The binder covered a mostly helical surface of the starvation-inducible DNA-binding protein of Actinomycetes, where a short loop leads into a helix and a second helix lies alongside. Aromatic and aliphatic side chains there were bordered by charged ones. All structures and binding effects described here came from a structure prediction model, and none from a laboratory test.

Target sequence: MNAKTTSEVSGKDVAKVLQPVLVDLVGLAQNGKQLHWHVRGRYFLPVHERLDVVIDDAREFADTVAERLVALDVAADGRPATVATTTNLPEVAPGFTSDDKVVGAVVDQLDATIARARTAMEALETTDPVSQDIVIEALRALEKHRWMFAAQLG

Starting design, a three-helix minibinder of 74 residues: GVQEEFRRRAAQQFEVMMAVLAIGDPEMRALLEQLNALGFIFKYSGDEAKKEEAARTFFATDDKLQRLIAEARQ

A model of the two together, with the target as the first chain:
């Protein structure tokens, strides 16, 4: 199997799978912040603080994904309107939310983000392994966060 | 400072919560709930004296809870 150079990689094909990952990561950060602002309950502090770690990771991975697209000469689109209309993330209810419901909502957000990222990871194996590596790194962090939050449900 | 110390300890609270709930000791659970109440006061009270008192009590309560967790795991 011959490795492709950057000029041989189809940025258009990579964008088909990376652009959805980008909008989900941007959405995850924003929905996470919404939940972070509104969490209430006897486990407020641990949930409130850990959400910022999830948010920071999501923002860092979104930046990496967007810059990979640009490196392949494809424009990335993380604008709020694009995220709102194209994300796979479930809706987050407005307003103050109990810590147990916040934990469930975070798991739902992570599950949706992970699912589309895993689809991208599989498509990128032959299309662009460098982009695949980016997605794999994001998945390791997201799945660890998912495990930690999901443990609070049981 | 007090703010930096609080942020450092607060960042550990998810793991503290996981340990407390796994161990299942009522005293540890009560201390965890106290840390939550104190943390809320420190972050959101408009009374600076209450915030300072809450931080001092938080640090002492967190020290005690961490020790109990360590003892339970030995």
């Amino acid at each position: 199997m011959n490795a492709k150079t950057t000029s041989e990689v189809s940025g258009k094909d990579v964008a088909k799978v990376l652009q959805p990952v980008l909008v989900d990561l941007v959405g995850l950060a924003q929905n996470g912040k919404q939940l972070h602002w509104h969490v209430r309950g006897r486990y407020f502090l641990p949930v409130h603080e850990r959400l910022d770690v999830v948010i920071d990771d999501a923002r860092e991975f979104a930046d990496t994904v967007a810059e990979r697209l640009v490196a392949l000469d494809v424009a990335a689109d993380g604008r709020p309107a694009t995220v709102a209309t194209t994300t796979n993330l479930p809706e987050v209810a407005p307003g103050f939310t109990s810590d147990d419901k916040v934990v469930g909502a975070v798991v739902d957000q992570l599950d949706a983000t992970i699912a589309r990222a895993r689809t991208a990871m599989e498509a990128l194996e032959t299309t662009d392994p460098v982009s695949q590596d980016i997605v794999i790194e994001a998945l390791r962090a997201l799945e660890k966060h998912r495990w930690m939050f999901a443990a609070q449900l049981g | 400072g007090v703010q930096e110390e609080f942020r450092r300890r607060a960042a550990q609270q998810f793991e503290v919560m996981m340990a407390v709930l796994a161990i299942g000791d009522p005293e540890m659970r009560a201390l965890l709930e106290q840390l939550n109440a104190l943390g809320f006061i420190f972050k959101y009270s408009g009374d600076e004296a209450k915030k300072e008192e809450a931080a001092r009590t938080f640090f002492a309560t967190d020290d005690k809870l961490q020790r109990l967790i360590a003892e339970a795991r030995q």

At the start, the binder's first helix laid F6, A10 and Q13 against target L45, set F14 among target P46, R50, M148, F149 and Q152, and placed M17 and L21 on target Y43. In the second helix, N36 hydrogen-bonded to the target backbone, while F40, K43 and Y44 met target F44. The third helix reached target L45 through F58. Each trial was built on and compared with the current lead, initially this design.

In trial 1, L35A/K43Y/F59L was likely an improvement in predicted binding. Binder K43 had rested on target F44 and H48 and formed a salt bridge with E49. The tyrosine lay against all of these, reached L45 and hydrogen-bonded to E49, suggesting that a ring with a hydroxyl suited this partly polar edge. Binder position 35 only grazed target L45 and position 59 made no lasting contact, before or after. K43Y was thus the most visible candidate, although it was not isolated. The variant became the current lead.

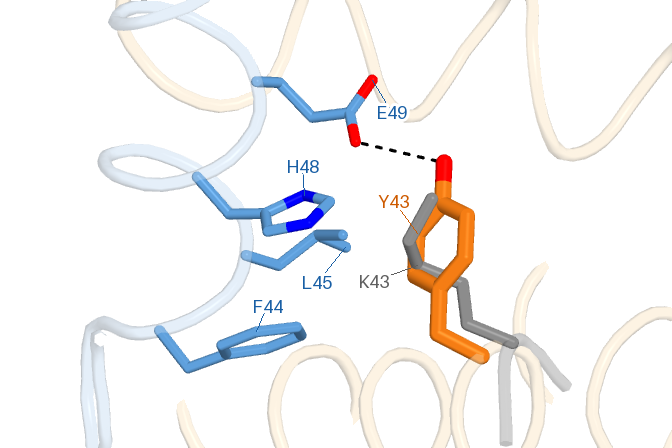
K43Y beside target F44, L45, H48 and E49, with the old side chain in gray, the new one in orange and target residues in blue. In every panel, a dashed line is a polar contact in that particular model; some don't hold up in repeat predictions, and the text doesn't count them.

In trial 2, the F6Q/F14L/Y43Q variant was predicted to associate far less readily than the current lead. The model could not place it reliably. Binder F6 had covered target L45, F14 had sat between the target helices, and Y43 had spanned the edge around target H48 and E49. Losing all these rings probably removed too much nonpolar surface, but their separate shares were unknown.

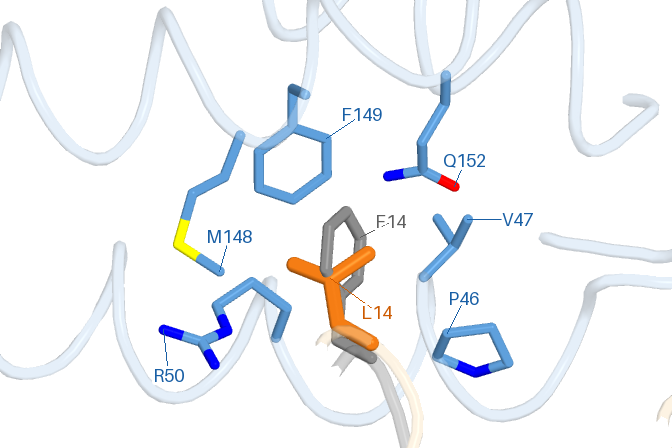
F14L with target P46, V47, R50, M148, F149 and Q152.

In trial 3, the model made E33A/A35M/F40H a gain for binding. Binder A33 gave up the salt bridge that E33 had formed with target R42, M35 still only brushed target L45, and H40 took over the phenylalanine's contact with target F44. Binder Y43 lost its own contact with that ring. These contacts did not explain the gain, though they suggested that the salt bridge was dispensable. All three changes were carried forward.

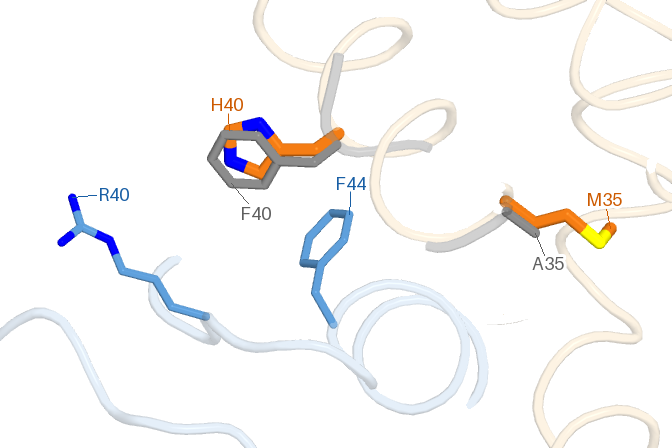
F40H and A35M with target R40 and F44.

In trial 4, carrying E15S, the binder was essentially unchanged in predicted binding. The salt bridge from binder E15 to target R50 became a serine hydrogen bond, and binder A10 lost contact with target L45. A neutral polar partner apparently served this arginine about as well as a charged one. The current lead kept E15.

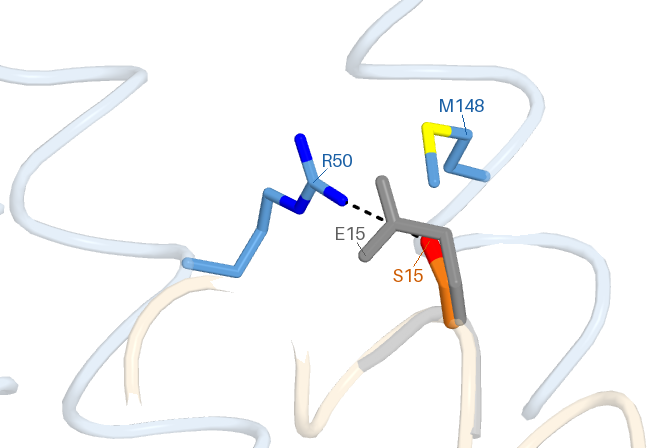
E15S with target R50 and M148.

In trial 5, the Q12G/L21F/T61V variant seemed, by prediction, to bind less strongly than the current lead. Binder positions 12 and 61 stayed clear of the target, and F21 lay on target Y43 as the leucine had. Elsewhere, binder A33 gained contact with target R42 and A10 left target L45, while N36 traded packing on target F44 for L45 and lost its hydrogen bond to the G41 backbone. The larger ring may have shifted the fit, and glycine may have loosened the first helix. The changes were discarded.

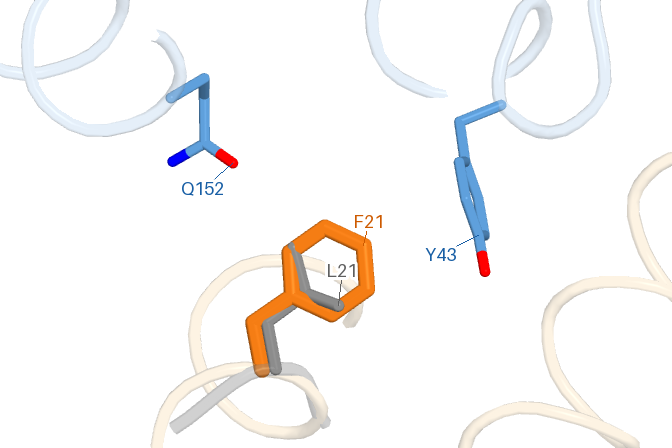
L21F with target Y43 and Q152.

In trial 6, L21F alone was likely a large setback for modelled binding. Binder F21 again rested on target Y43, so the contacts did not account for the loss. A rigid ring may have fitted this spot less well than the smaller leucine. The result implicated L21F in trial 5, though why the loss was milder there remained unclear. L21 was retained.

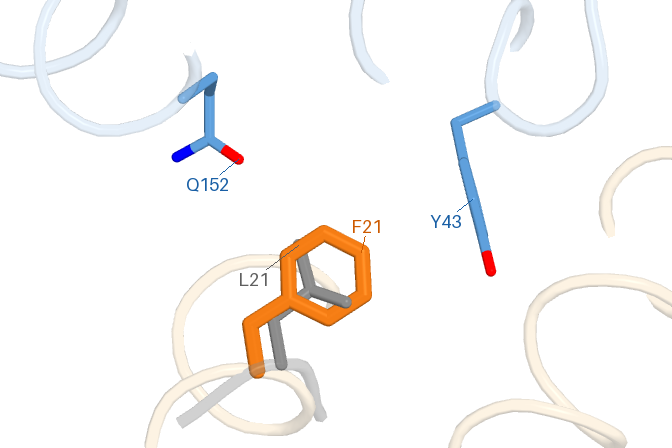
L21F with target Y43 and Q152.

In trial 7, the F14T/L21K/N36Y variant was predicted to associate much less readily, and no dependable complex emerged. Threonine offered little to fill the space binder F14 had held between the target helices, and lysine brought a charge to where L21 had met target Y43. Tyrosine replaced the amide through which binder N36 had bonded to the backbone of target G41, R42, F44 and L45. Any of these could have been responsible.

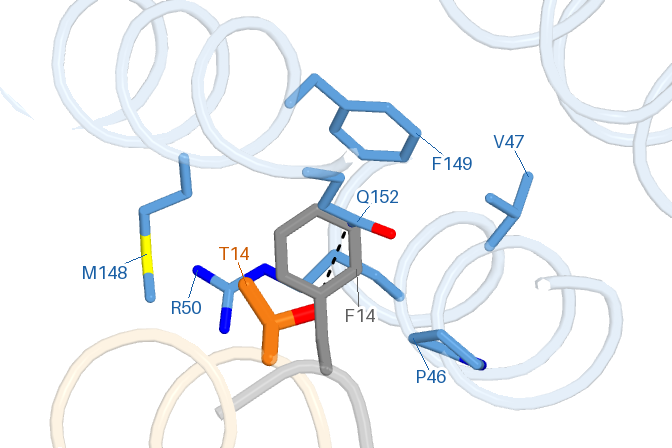
F14T with target P46, V47, R50, M148, F149 and Q152.

In trial 8, F58H was computed to be a large loss for binding. Binder H58 still touched target L45, as the phenylalanine had, but binder A10 no longer did. Because leucine offers no hydrogen-bonding partner, a polar imidazole was probably a poor cover for it, and may also have weakened packing within the binder. F58 stayed.

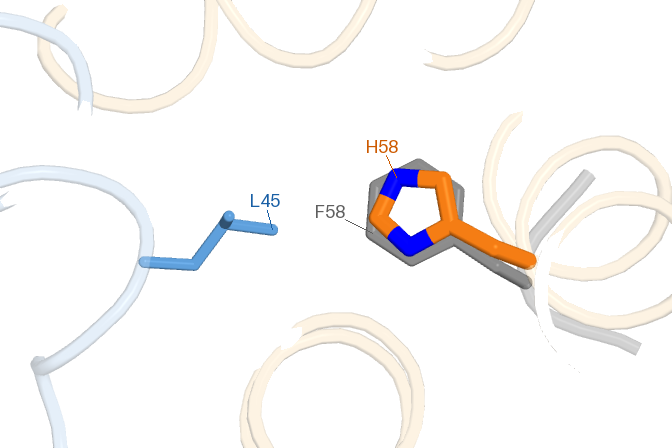
F58H with target L45.

In trial 9, carrying A11L/L32F/N36H, the binder was severely impaired in predicted binding. Binder L11 only skimmed target E49 and R50, like the alanine, and now also V53. Binder F32 added target P46 to the leucine's contact with target Y43, and binder Y43 regained target F44. However, H36 kept the backbone hydrogen bonds to target G41 and R42 while losing those to F44 and L45. The lost bonds may have outweighed the added packing, though no change was isolated, and none was kept.

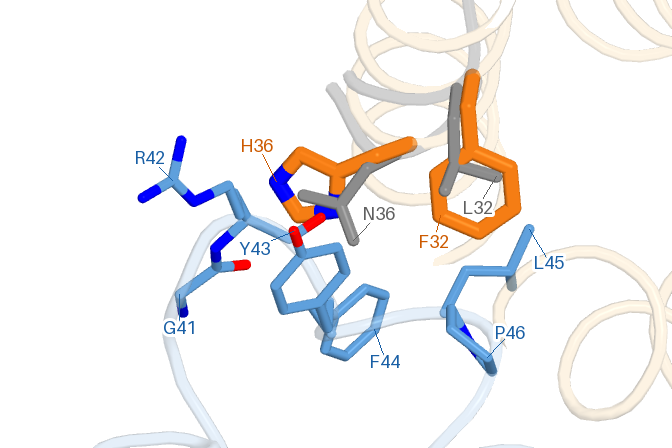
N36H and L32F with target G41, R42, Y43, F44, L45 and P46.

In trial 10, the F58P variant appeared in the model to bind far less strongly, and its position on the target was unresolved. Proline removed the ring that had covered target L45 and, lacking a backbone NH, probably disturbed the binder's third helix. Together with F58H, this suggested a need for a large nonpolar residue compatible with a helix.

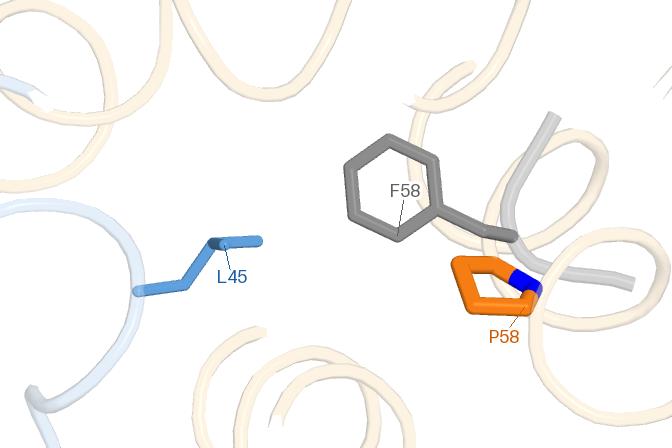
F58P with target L45.

In trial 11, A10K/M35W/F58M was likely a major setback, with no reliable binding arrangement predicted. Binder A10 had fitted against target L45 and E49, where a long lysine may have lacked room despite the nearby negative charge. Tryptophan added bulk where M35 had only grazed target L45, and methionine replaced the F58 ring on that same leucine. The combined changes may have disrupted the enclosure around it.

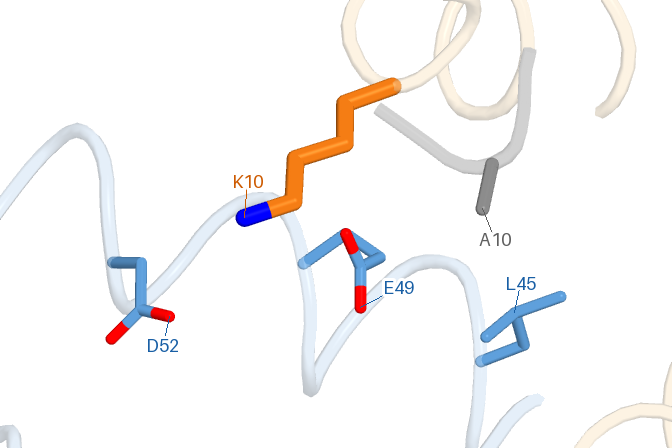
A10K, laid onto the earlier design's pose, with target L45, E49 and D52.

In trial 12, the N36S variant was predicted to associate more readily than the current lead. Binder S36 preserved the hydrogen bonds to the backbone of target R42, F44 and L45 and the packing on F44. It gave up the bond to G41 and the packing on R42, and binder F14 lost touch with target V47. Since binding was predicted to improve despite these losses, the short hydroxyl side chain may have satisfied the backbone with less crowding. This variant became the current lead.

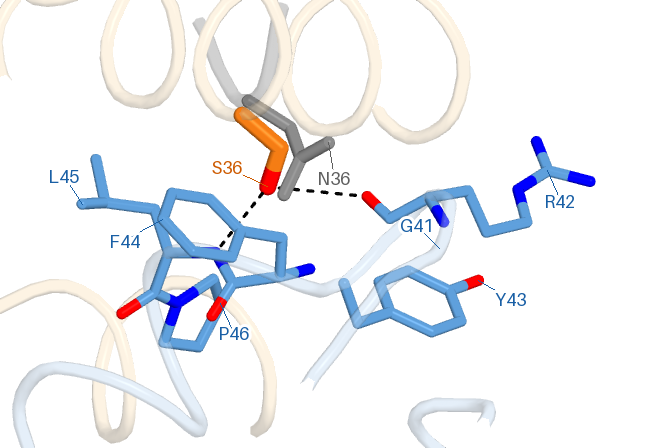
N36S with target G41, R42, Y43, F44, L45 and P46.

In trial 13, the model made M17L/A33V/Y44D a loss for binding. Binder L17 matched the methionine's contacts with target Y43, P46 and Q152, and V33 pressed on target R42, which the alanine had hardly reached. Binder D44, however, lost the tyrosine's contact with target F44. Uncovering that ring was the most plausible cause, although Y44D was not tested alone. The changes were not adopted.

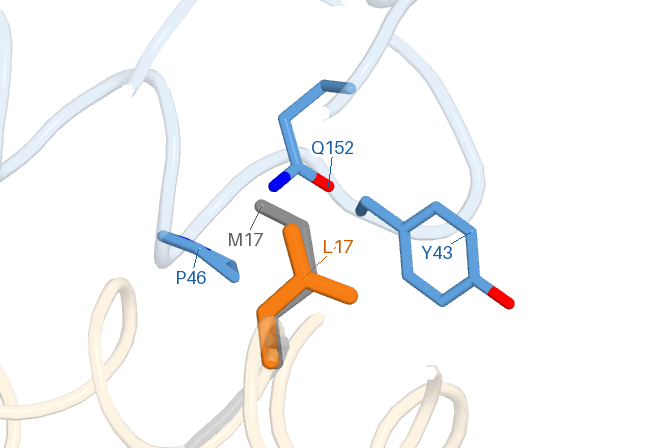
M17L with target Y43, P46 and Q152.

In trial 14, carrying F14M/E15D/M35R, the binder was greatly impaired in predicted binding and could not be positioned with confidence. Flexible methionine lacked the flat face that binder F14 had presented between the target helices. Aspartate shortened the reach of binder position 15 toward target R50, and arginine put a charge near target L45. Given the tolerance of E15S, the other two changes were the likelier causes.

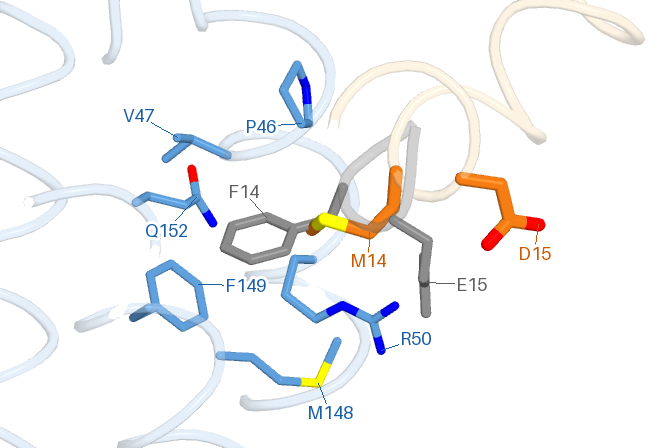
F14M and E15D with target P46, V47, R50, M148, F149 and Q152.

In trial 15, the A10H/F14Y/S36W variant seemed, by prediction, to bind much less strongly, and it had no trustworthy bound structure. Each change enlarged a binder side chain already in contact: A10 against target L45 and E49, F14 between the target helices, and S36 against the target backbone. Crowding was a reasonable inference, but could not be assigned to one site.

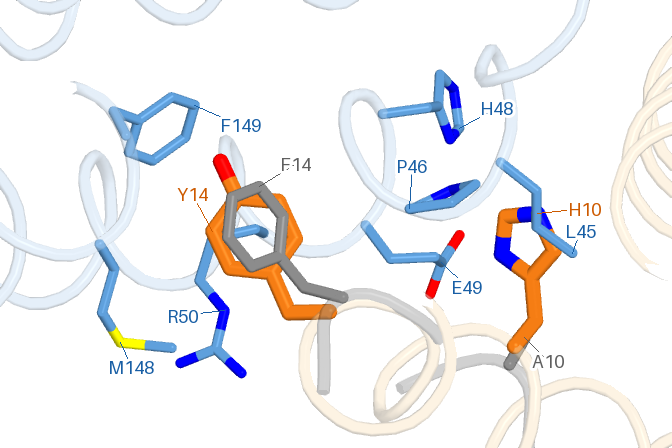
F14Y and A10H, laid onto the earlier design's pose, with target L45, P46, H48, E49, R50, M148 and F149.

In trial 16, F14Y/R29Y/G39W was likely a severe setback for modelled binding, again without a credible complex. Binder R29 had only brushed target R42 and Y43, and G39 had lain just within reach of target F44 and L45, where tryptophan may not have fitted. The added hydroxyl at binder position 14 may have been unwelcome near target M148 and F149, but both F14Y variants also introduced a tryptophan, leaving its own effect uncertain.

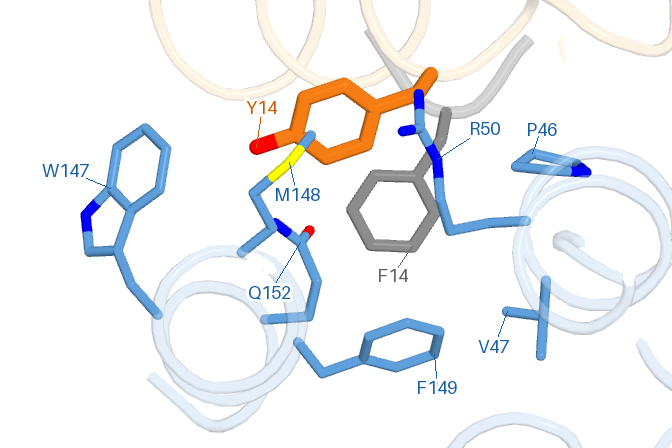
F14Y, laid onto the earlier design's pose, with target P46, V47, R50, W147, M148, F149 and Q152.

In trial 17, the Q13N/L32M/M35Q variant was predicted to associate about as readily as the current lead. The shorter binder N13 kept target P46 but lost L45, while M32 held target Y43 and added P46. Binder Q35, like the methionine, scarcely met target L45, and L21 gained target Q152. These modest changes were either individually tolerated or offset one another, and the current lead stood.

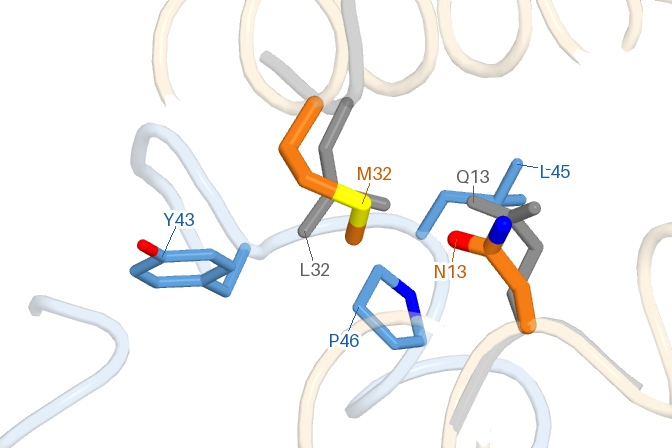
L32M and Q13N with target Y43, L45 and P46.

In trial 18, L32E/Y44R/F58M was computed to be a heavy loss for binding, leaving no reliable placement. Charged residues replaced binder L32 on target Y43 and binder Y44 on target F44, while target L45 lost the F58 ring. Weaker nonpolar packing across these sites probably contributed, but the changes could not be separated.

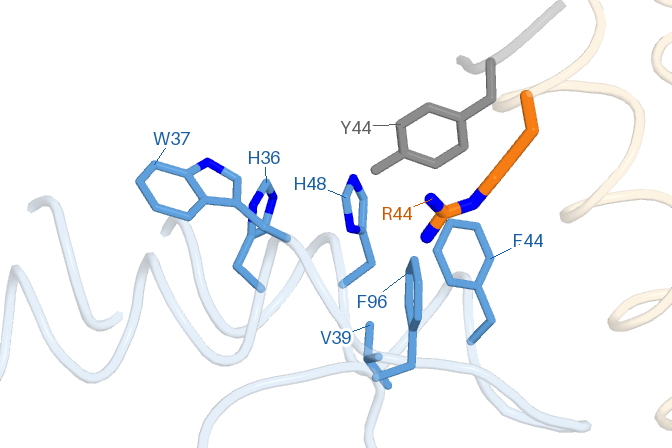
Y44R with target H36, W37, V39, F44, H48 and F96.

In trial 19, carrying S36Y, the binder was greatly impaired in predicted binding. Binder Y36 lay against target Y43, L45 and P46 but made none of the serine's backbone hydrogen bonds. Binder L21 and L32 also lost target Y43, and H40 lost target F44. The ring apparently wedged its neighbours away, consistent with the poor results of other variants bearing a ring at this position. S36 was retained.

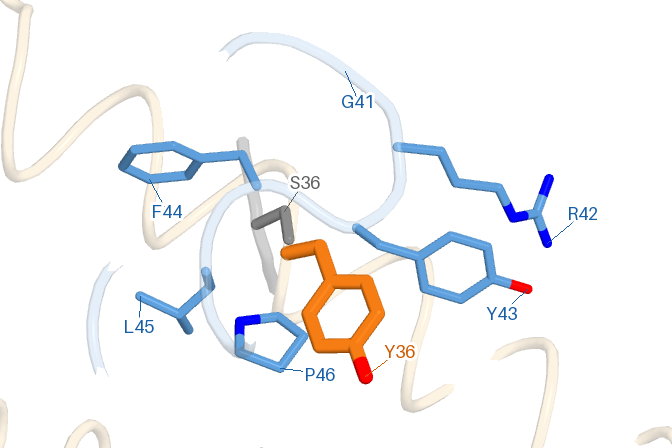
S36Y with target G41, R42, Y43, F44, L45 and P46.

The best design overall came from trial 12 and differed from the start by E33A/L35M/N36S/F40H/K43Y/F59L. It was predicted to bind far better than the starting design, with a confidently modelled interface.

Final sequence: GVQEEFRRRAAQQFEVMMAVLAIGDPEMRALLAQMSALGHIFYYSGDEAKKEEAARTFLATDDKLQRLIAEARQ

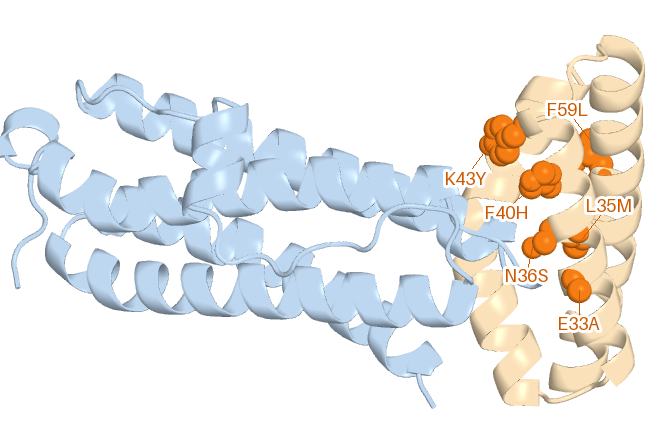
The whole final complex, with the target in pale blue, the binder in pale orange and side chains differing from the start as orange spheres.

For this target, the predictions favored nonpolar cover of its Y43, F44, L45 and P46 around a small hydrogen-bonding residue at binder position 36. Serine there, bonded to the target backbone, outperformed asparagine, whereas tyrosine was strongly disfavored. Single changes also supported phenylalanine at binder position 58, against target L45, and leucine over phenylalanine at 21, against target Y43.

Evidence from combined changes favored keeping binder F14 between the target helices, since every variant replacing it fared far worse. It also favored a small residue at binder position 10, nonpolar side chains at 6, 17 and 32, tyrosine at 43 facing target H48 and E49, and rings at 40 and 44 on target F44. Salt bridges appeared less important, as binder position 15 accepted serine and those from 33 and 43 were lost in improved designs. The predictions argued against added bulk near the target backbone, against polar or charged replacements for the main nonpolar contacts, and against proline at binder position 58.